Designing a minibinder for biotin carboxyl carrier protein

The target was a bacterial biotin carboxyl carrier protein, the subunit of acetyl-CoA carboxylase that carries biotin between catalytic sites.

Target sequence: MSGMPIEVDHRPFTLEYEGSLGGGSQRTTTRTSDSSNKASSPAPSNVPGGVAAQLSGKVLRVEAKVGDTVETGQLLLVLEAMKMENEINAPKDGTVKEVSVTEGAQVSEGEILVILE

Starting binder, a helical protein of 93 residues: SHHPSRRELRRIFRRLIRFLRRQRRRFPEHREEIEEAIGYLEDLAEAEEVPQYLARKFKKMANAVDDDYPEEDLAQMLRYIAKLYRQWLRANQ

Predicted starting complex, target first:
Amino acid sequence: MSGMPIEVDHRPFTLEYEGSLGGGSQRTTTRTSDSSNKASSPAPSNVPGGVAAQLSGKVLRVEAKVGDTVETGQLLLVLEAMKMENEINAPKDGTVKEVSVTEGAQVSEGEILVILE
Amino acid sequence: SHHPSRRELRRIFRRLIRFLRRQRRRFPEHREEIEEAIGYLEDLAEAEEVPQYLARKFKKMANAVDDDYPEEDLAQMLRYIAKLYRQWLRANQ
């Protein structure tokens, strides 16, 4: 009965969630900036060179070390999510500037894990 | 593990597509997201090249799914497939 899947074509979103949409709220970052939260890791979605978690899960291993030169696709760390190990790989060539997580940490989708420069 | 051949990649994507079609029947409320993910996987199955690191991610998913897959994990997997597809599009630009 649902008609078209959605005319909301490019707007994913919406309806859901997580993706919360494109640009939905951003400027609203402020909403989170309200320190009141865990610093809303997501706010850093505009961090140059940031490699964000594509899944919510637990960090099993961190392979990236500050100073490493990495190539696109090179393994940076492994998360456990969906009851399997999920690789987080470098989205571009670069040098690891920062590693923002430690083994055992729980991370949220969108949280910056590594910064490449 | 070595780079999957083009034929192996197609099998991985088709395995995931068949799995998602079964989940579409189990969870009508996820139908739209499932159909989107199927479309993404179909595009990937026709691609001339999928980077090895992306191919490994799909291979792991194909190995993890079964008929009793938890709904919560399915919901996350659907979002993940969409993210990987967008990543592939950027790399394939």
């Amino acid at each position: 009965m649902s008609g078209m899947p959605i005319e909301v074509d490019h707007r994913p979103f919406t309806l859901e969630y997580e993706g919360s949409l494109g640009g939905g709220s951003q400027r609203t970052t402020t909403r989170t900036s309200d320190s009141s939260n865990k610093a809303s890791s997501p706010a850093p979605s505009n961090v140059p060179g940031g490699v964000a978690a594509q899944l919510s899960g637990k960090v099993l291993r961190v392979e990236a070390k500050v100073g490493d030169t990495v190539e696109t696709g090179q393994l940076l760390l492994v998360l456990e999510a969906m009851k399997m190990e999920n690789e987080i790989n470098a989205p571009k060539d670069g040098t690891v500037k920062e590693v923002s997580v430690t083994e055992g940490a729980q991370v949220s989708e969108g949280e910056i894990l590594v910064i490449l420069e | 593990s070595h780079h999957p051949s083009r034929r192996e990649l197609r099998r991985i994507f088709r395995r995931l597509i068949r799995f998602l079609r079964r989940q579409r029947r189990r969870f009508p409320e996820h139908r739209e997201e499932i159909e989107e993910a199927i479309g993404y996987l179909e595009d990937l199955a026709e691609a001339e090249e999928v980077p090895q690191y992306l191919a490994r991610k799909f291979k792991k998913m194909a190995n993890a799914v079964d008929d009793d897959y938890p709904e919560e994990d399915l919901a996350q997997m659907l979002r993940y497939i969409a993210k990987l597809y967008r990543q592939w599009l950027r790399a394939n630009q």

The site combined strand residues, including the target's M84, E85, E87 and N89, with loop residues such as Q54, L55, S56, M82, K83 and E109. The binder faced it with helices 3 and 4. All structures and binding outcomes here were predicted by computer, and none was measured experimentally.

Each variant was compared with the current lead, initially the starting design. Changes always refer to the binder.

1. M77Q/K83R was expected to make little difference, and the starting design stayed the lead. The binder shifted, but on helix 4 glutamine still touched the target's M82, while arginine preserved lysine's contact with target Q54 and salt bridge to target E109.

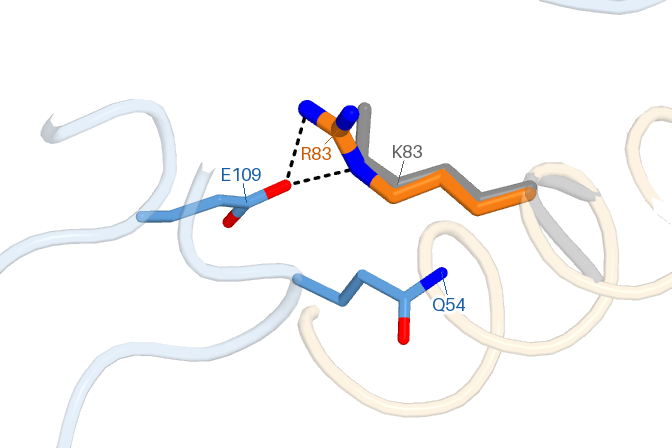
K83R near target Q54 and E109, with the old binder overlaid on the new pose, the old side chain gray, the new one orange and target residues blue. Each close-up shows one of several predicted models, with close polar atoms joined by dashes; the text follows the consensus of the predictions, so the two can differ.

2. E29K/A82G was expected to help, and it became the current lead. Neither position, one in a loop and the other in helix 4, made steady contact with the target before or after, so the contacts did not explain the gain.

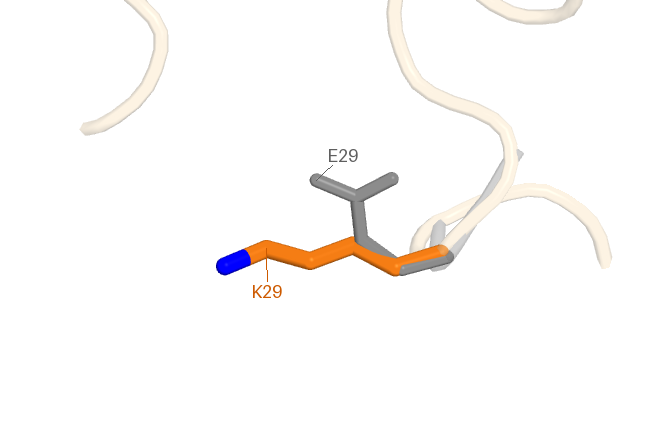
E29K, with the old binder overlaid on the new pose and no target residue near enough to draw.

3. P70I/Q76R was expected to hurt badly and was dropped. On helix 4, Q76 had rested against target L55 and M82 and hydrogen-bonded to the backbone of S56. Arginine kept only M82, and loop position 70 lost a faint touch with target K83. The binder shifted and gained contacts elsewhere, but the long, charged arginine may have fitted poorly beside the target's leucine.

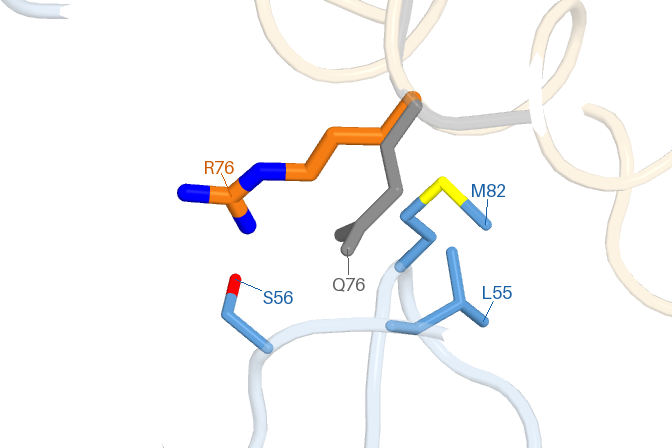
Q76R near target L55, S56 and M82, with the old binder overlaid on the new pose.

4. K83H was expected to help and was carried forward. Histidine stayed against target Q54, though without lysine's hydrogen bond to its backbone, and replaced the salt bridge to target E109 with a hydrogen bond. As the binder shifted, its K60 reached target M84. A compact polar ring perhaps suited this spot better than a long, flexible cation.

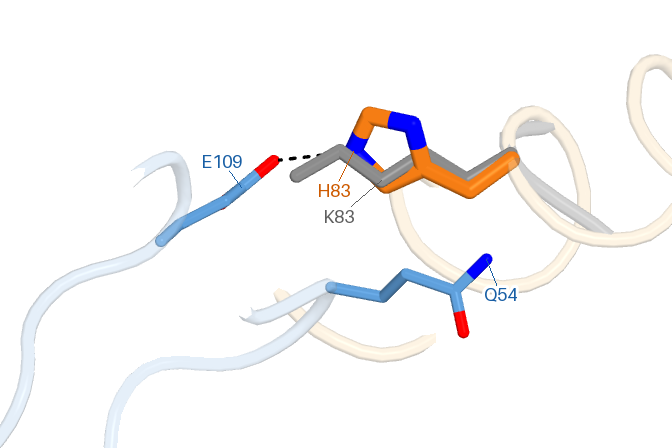
K83H near target Q54 and E109, with the old binder overlaid on the new pose.

5. D73W was expected to hurt, so the lead kept its aspartate. That helix 4 residue had lain against target M82; tryptophan touched both M82 and the target's K83, and the pose moved. A small acid probably suited the neighborhood of that lysine better than a bulky ring did.

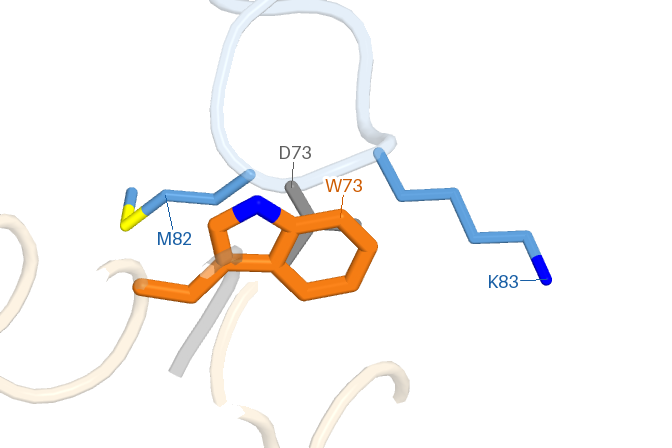
D73W near target M82 and K83.

6. I12A/Q87E was expected to help, and both changes joined the current lead. Position 12, in helix 1, had no steady target contact either way. On helix 4, glutamate kept glutamine's hydrogen bond to target Q54. In the shifted pose, binder K57 settled against the target's E87, and binder D73 formed a salt bridge with target K83. These additions may explain the gain, though neither change could be credited alone.

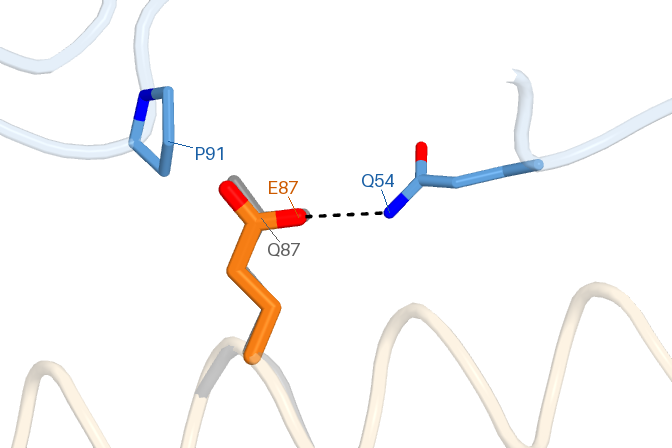
Q87E near target Q54 and P91, with the old binder overlaid on the new pose.

7. With R79K/Y80W, the changes were expected to hurt severely, and the lead stood. On helix 4, lysine kept the salt bridge to target E109 but lost arginine's packing against it. Tryptophan touched target Q54, L55 and M82, as tyrosine had. Binder Y69 gained a hydrogen bond to the backbone of target M82, while binder E87 lost its bond to Q54. The larger ring may have disturbed the fit, but its effect was not isolated.

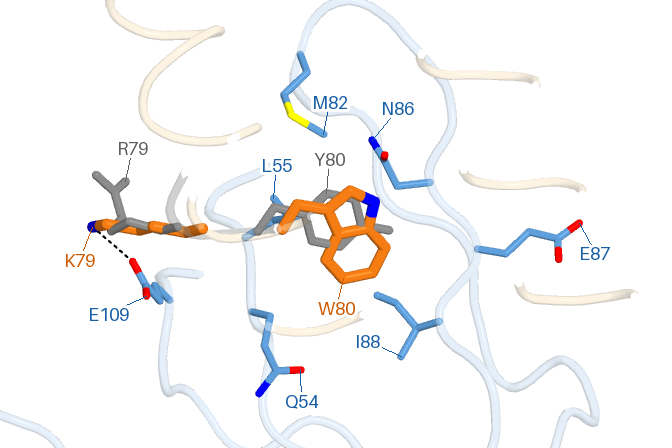
Y80W and R79K near target Q54, L55, M82, N86, E87, I88 and E109.

8. Q76Y/Y85V was expected to hurt greatly and was set aside. Tyrosine at 76 kept target M82 but lost L55 and the backbone bond to S56, as arginine had. The binder moved, and its D73 lost the salt bridge to target K83. Position 85, also on helix 4, made no steady contact, so bulk at 76 was the likelier cause, although an effect on the fold remained possible.

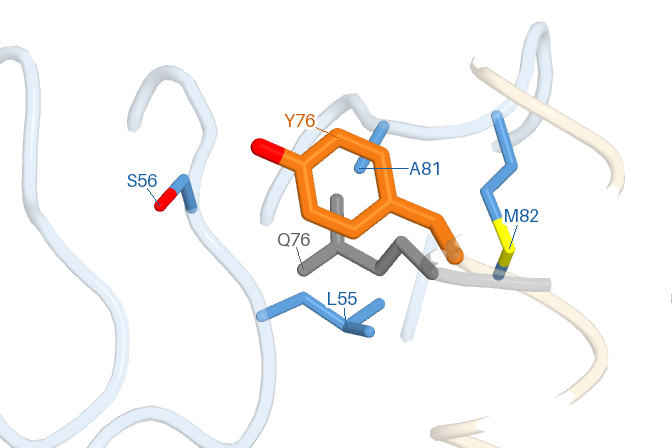
Q76Y near target L55, S56, A81 and M82.

9. R56E/L84E was expected to do considerable harm and was not kept. Reversing the charge at 56, on helix 3, removed a salt bridge to target E87, while position 84 still only grazed target Q54. The binder gained contacts around target M82 and K83, but its Y53 left target G73 and N89, and its K57 lost a bond to the backbone of target E87. Repulsion between the glutamates may have displaced helix 3, or replacing the hydrophobic leucine may have unsettled helix 4.

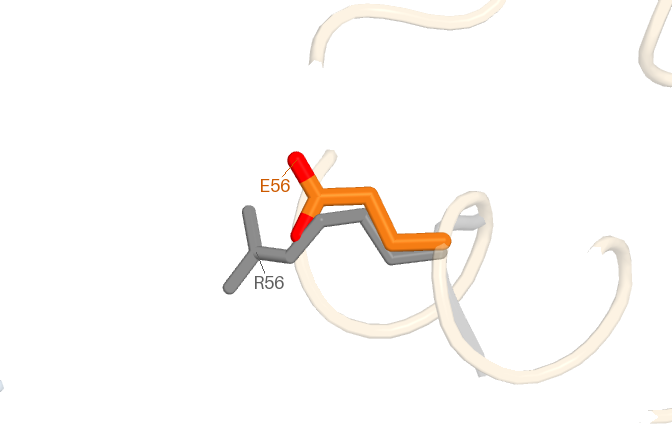
R56E, with the old binder overlaid on the new pose and no target residue near enough to draw.

10. For R56Y/M77Q, the expected effect was roughly neutral, leaving the lead unchanged. Tyrosine only brushed target E87, while glutamine at 77 again held the contact with target M82. The pose shifted, and binder H2 gained a hydrogen bond to target E87. The salt bridge from 56 thus seemed dispensable here, suggesting that its loss alone did not explain the previous result.

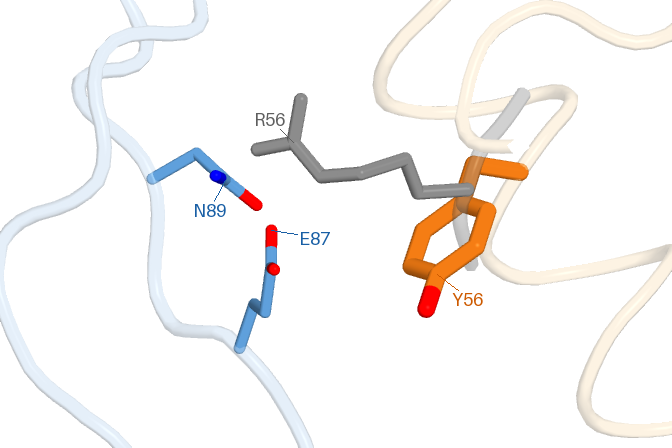
R56Y near target E87 and N89.

11. E33Q/E36R was expected neither to help nor to hurt appreciably, and it was not adopted. Both positions lay in helix 2 and lacked steady target contacts before and after, which may be why removing one charge and reversing another mattered so little.

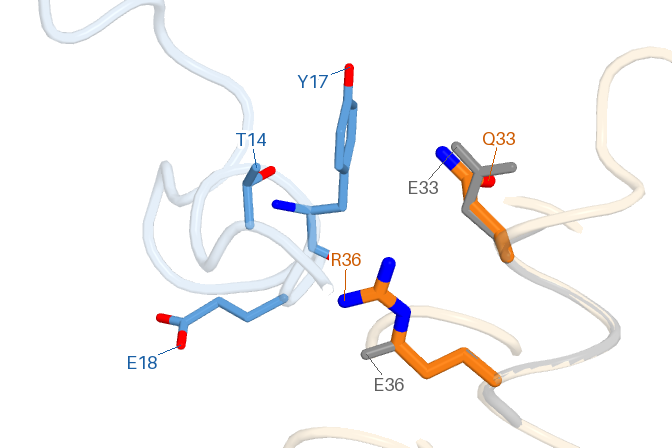
E36R and E33Q with target T14, Y17 and E18, the old binder overlaid on the new pose.

12. Y80H/E87D was expected to hurt and was discarded. Histidine at 80 still touched target Q54 and L55 and added a hydrogen bond to Q54, but it no longer reached M82. Aspartate at binder position 87 preserved glutamate's bond to Q54. The lost methionine contact was therefore a plausible cause, though the changes were not separated.

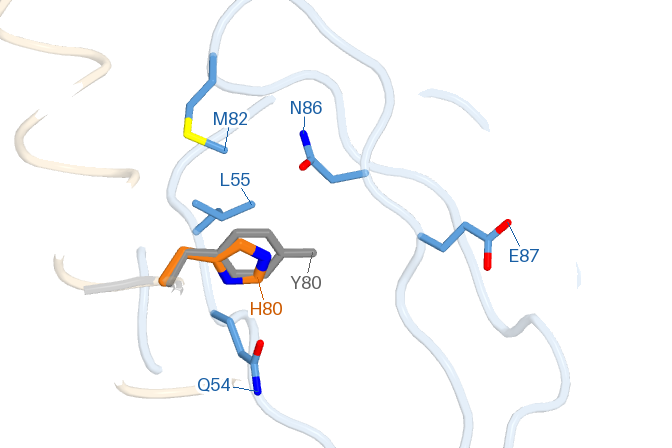
Y80H near target Q54, L55, M82, N86 and E87.

13. E72K/H83R was also expected to hurt, and the lead was retained. Arginine stayed against target Q54 and restored a salt bridge to target E109, consistent with the earlier hint that this bridge offered no advantage over histidine's hydrogen bond. Position 72, on helix 4, had no steady contact. Next to it, however, binder D73 lost its salt bridge to target K83, which binder P70 now touched, so either change could have been responsible.

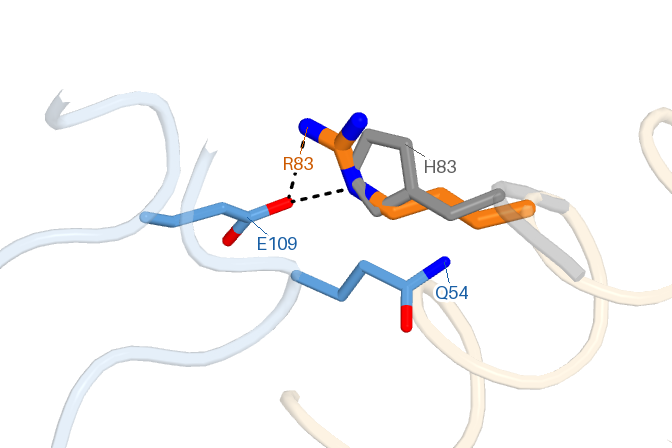
H83R near target Q54 and E109.

14. K57R/Y80Q was expected to hurt heavily and went no further. On helix 3, K57 had hydrogen-bonded to target N89 and the backbone of target E87; arginine merely leaned against that glutamate. Glutamine at 80 bonded to target Q54 and touched M82 but lost L55. The binder shifted, and despite some new contacts, its K60, H83 and E87 lost their hydrogen bonds to the target. Both helices appeared less well anchored.

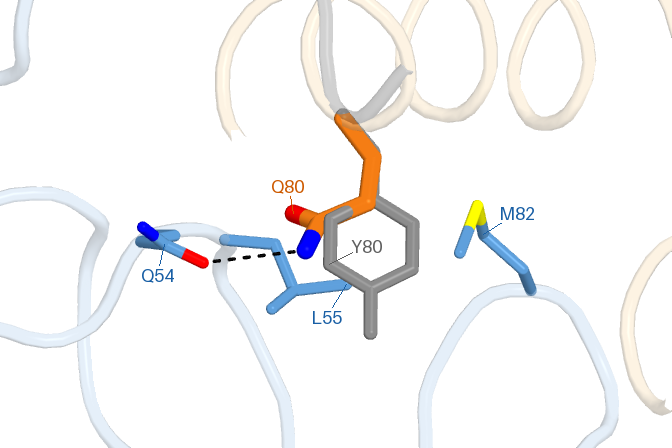
Y80Q near target Q54, L55 and M82, with the old binder overlaid on the new pose.

15. M61A/Y80I was expected to hurt a great deal, so it too was dropped. Position 61, on helix 3, only skimmed target M84 with either side chain. Isoleucine at 80 kept target Q54 and L55 but lost M82. In the altered pose, binder D73 lost its salt bridge and binder E87 its hydrogen bond. Hydrophobicity at 80 was apparently not enough without tyrosine's shape and reach.

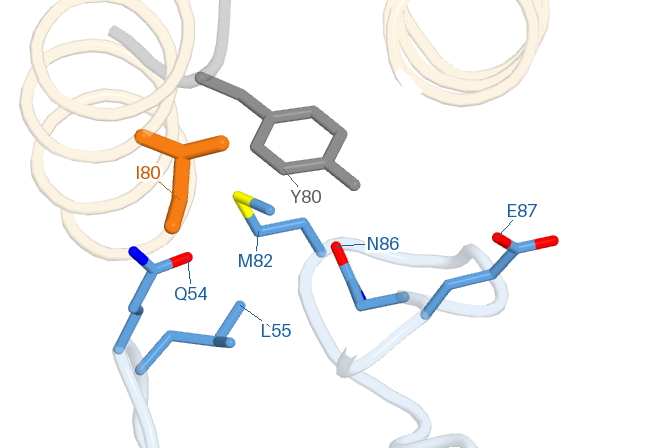
Y80I near target Q54, L55, M82, N86 and E87.

16. Q76V was expected to leave binding about the same, and the current lead remained. Valine gave up the hydrogen bond to the backbone of target S56 but still nestled against L55 and M82. Since the arginine and tyrosine variants had both lost L55, a modest side chain touching both hydrophobic residues seemed more important than the bond.

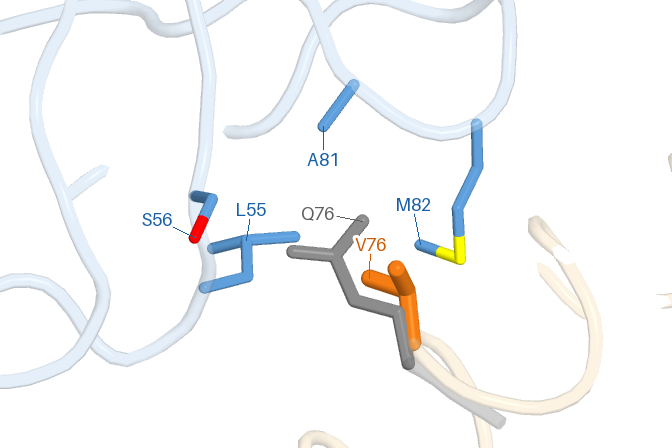
Q76V near target L55, S56, A81 and M82.

The best design overall was variant 6, carrying I12A/E29K/A82G/K83H/Q87E. It was predicted to bind far better than the starting design, with a confidently modelled interface.

Final sequence: SHHPSRRELRRAFRRLIRFLRRQRRRFPKHREEIEEAIGYLEDLAEAEEVPQYLARKFKKMANAVDDDYPEEDLAQMLRYIGHLYREWLRANQ

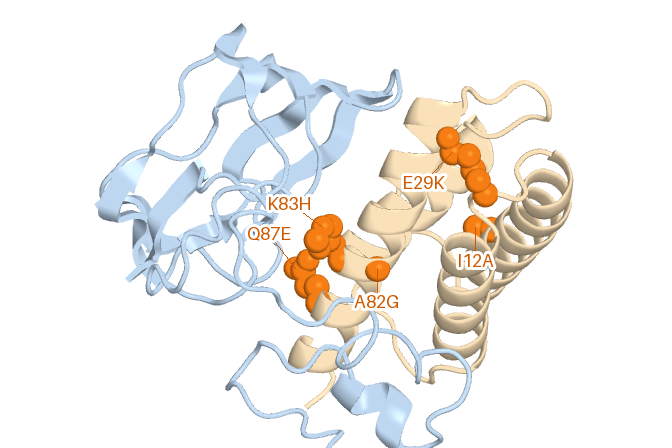
The whole final complex, with the target pale blue, the binder pale orange and side chains that differ from the start as orange spheres.

On binder helix 4, the predictions favored tyrosine at 80 spanning target Q54, L55 and M82, with glutamine or valine at 76 against L55 and M82. Around these, the preferred design had a small acid at 73 facing target K83, arginine at 79 and histidine at 83 meeting target E109, and glutamate at 87 bonding to target Q54. Position 77 tolerated methionine or glutamine.

On helix 3, the favored arrangement placed Y53 against target T72, G73 and N89, K57 bonding to target N89 and the E87 backbone, and K60 beside target M84 and E85. Position 56 accepted arginine or tyrosine.

The predictions argued against tryptophan at 73. More tentatively, because these changes came in pairs, they argued against large side chains at 76, an acid at 56, arginine at 57 or in place of H83, and replacing Y80.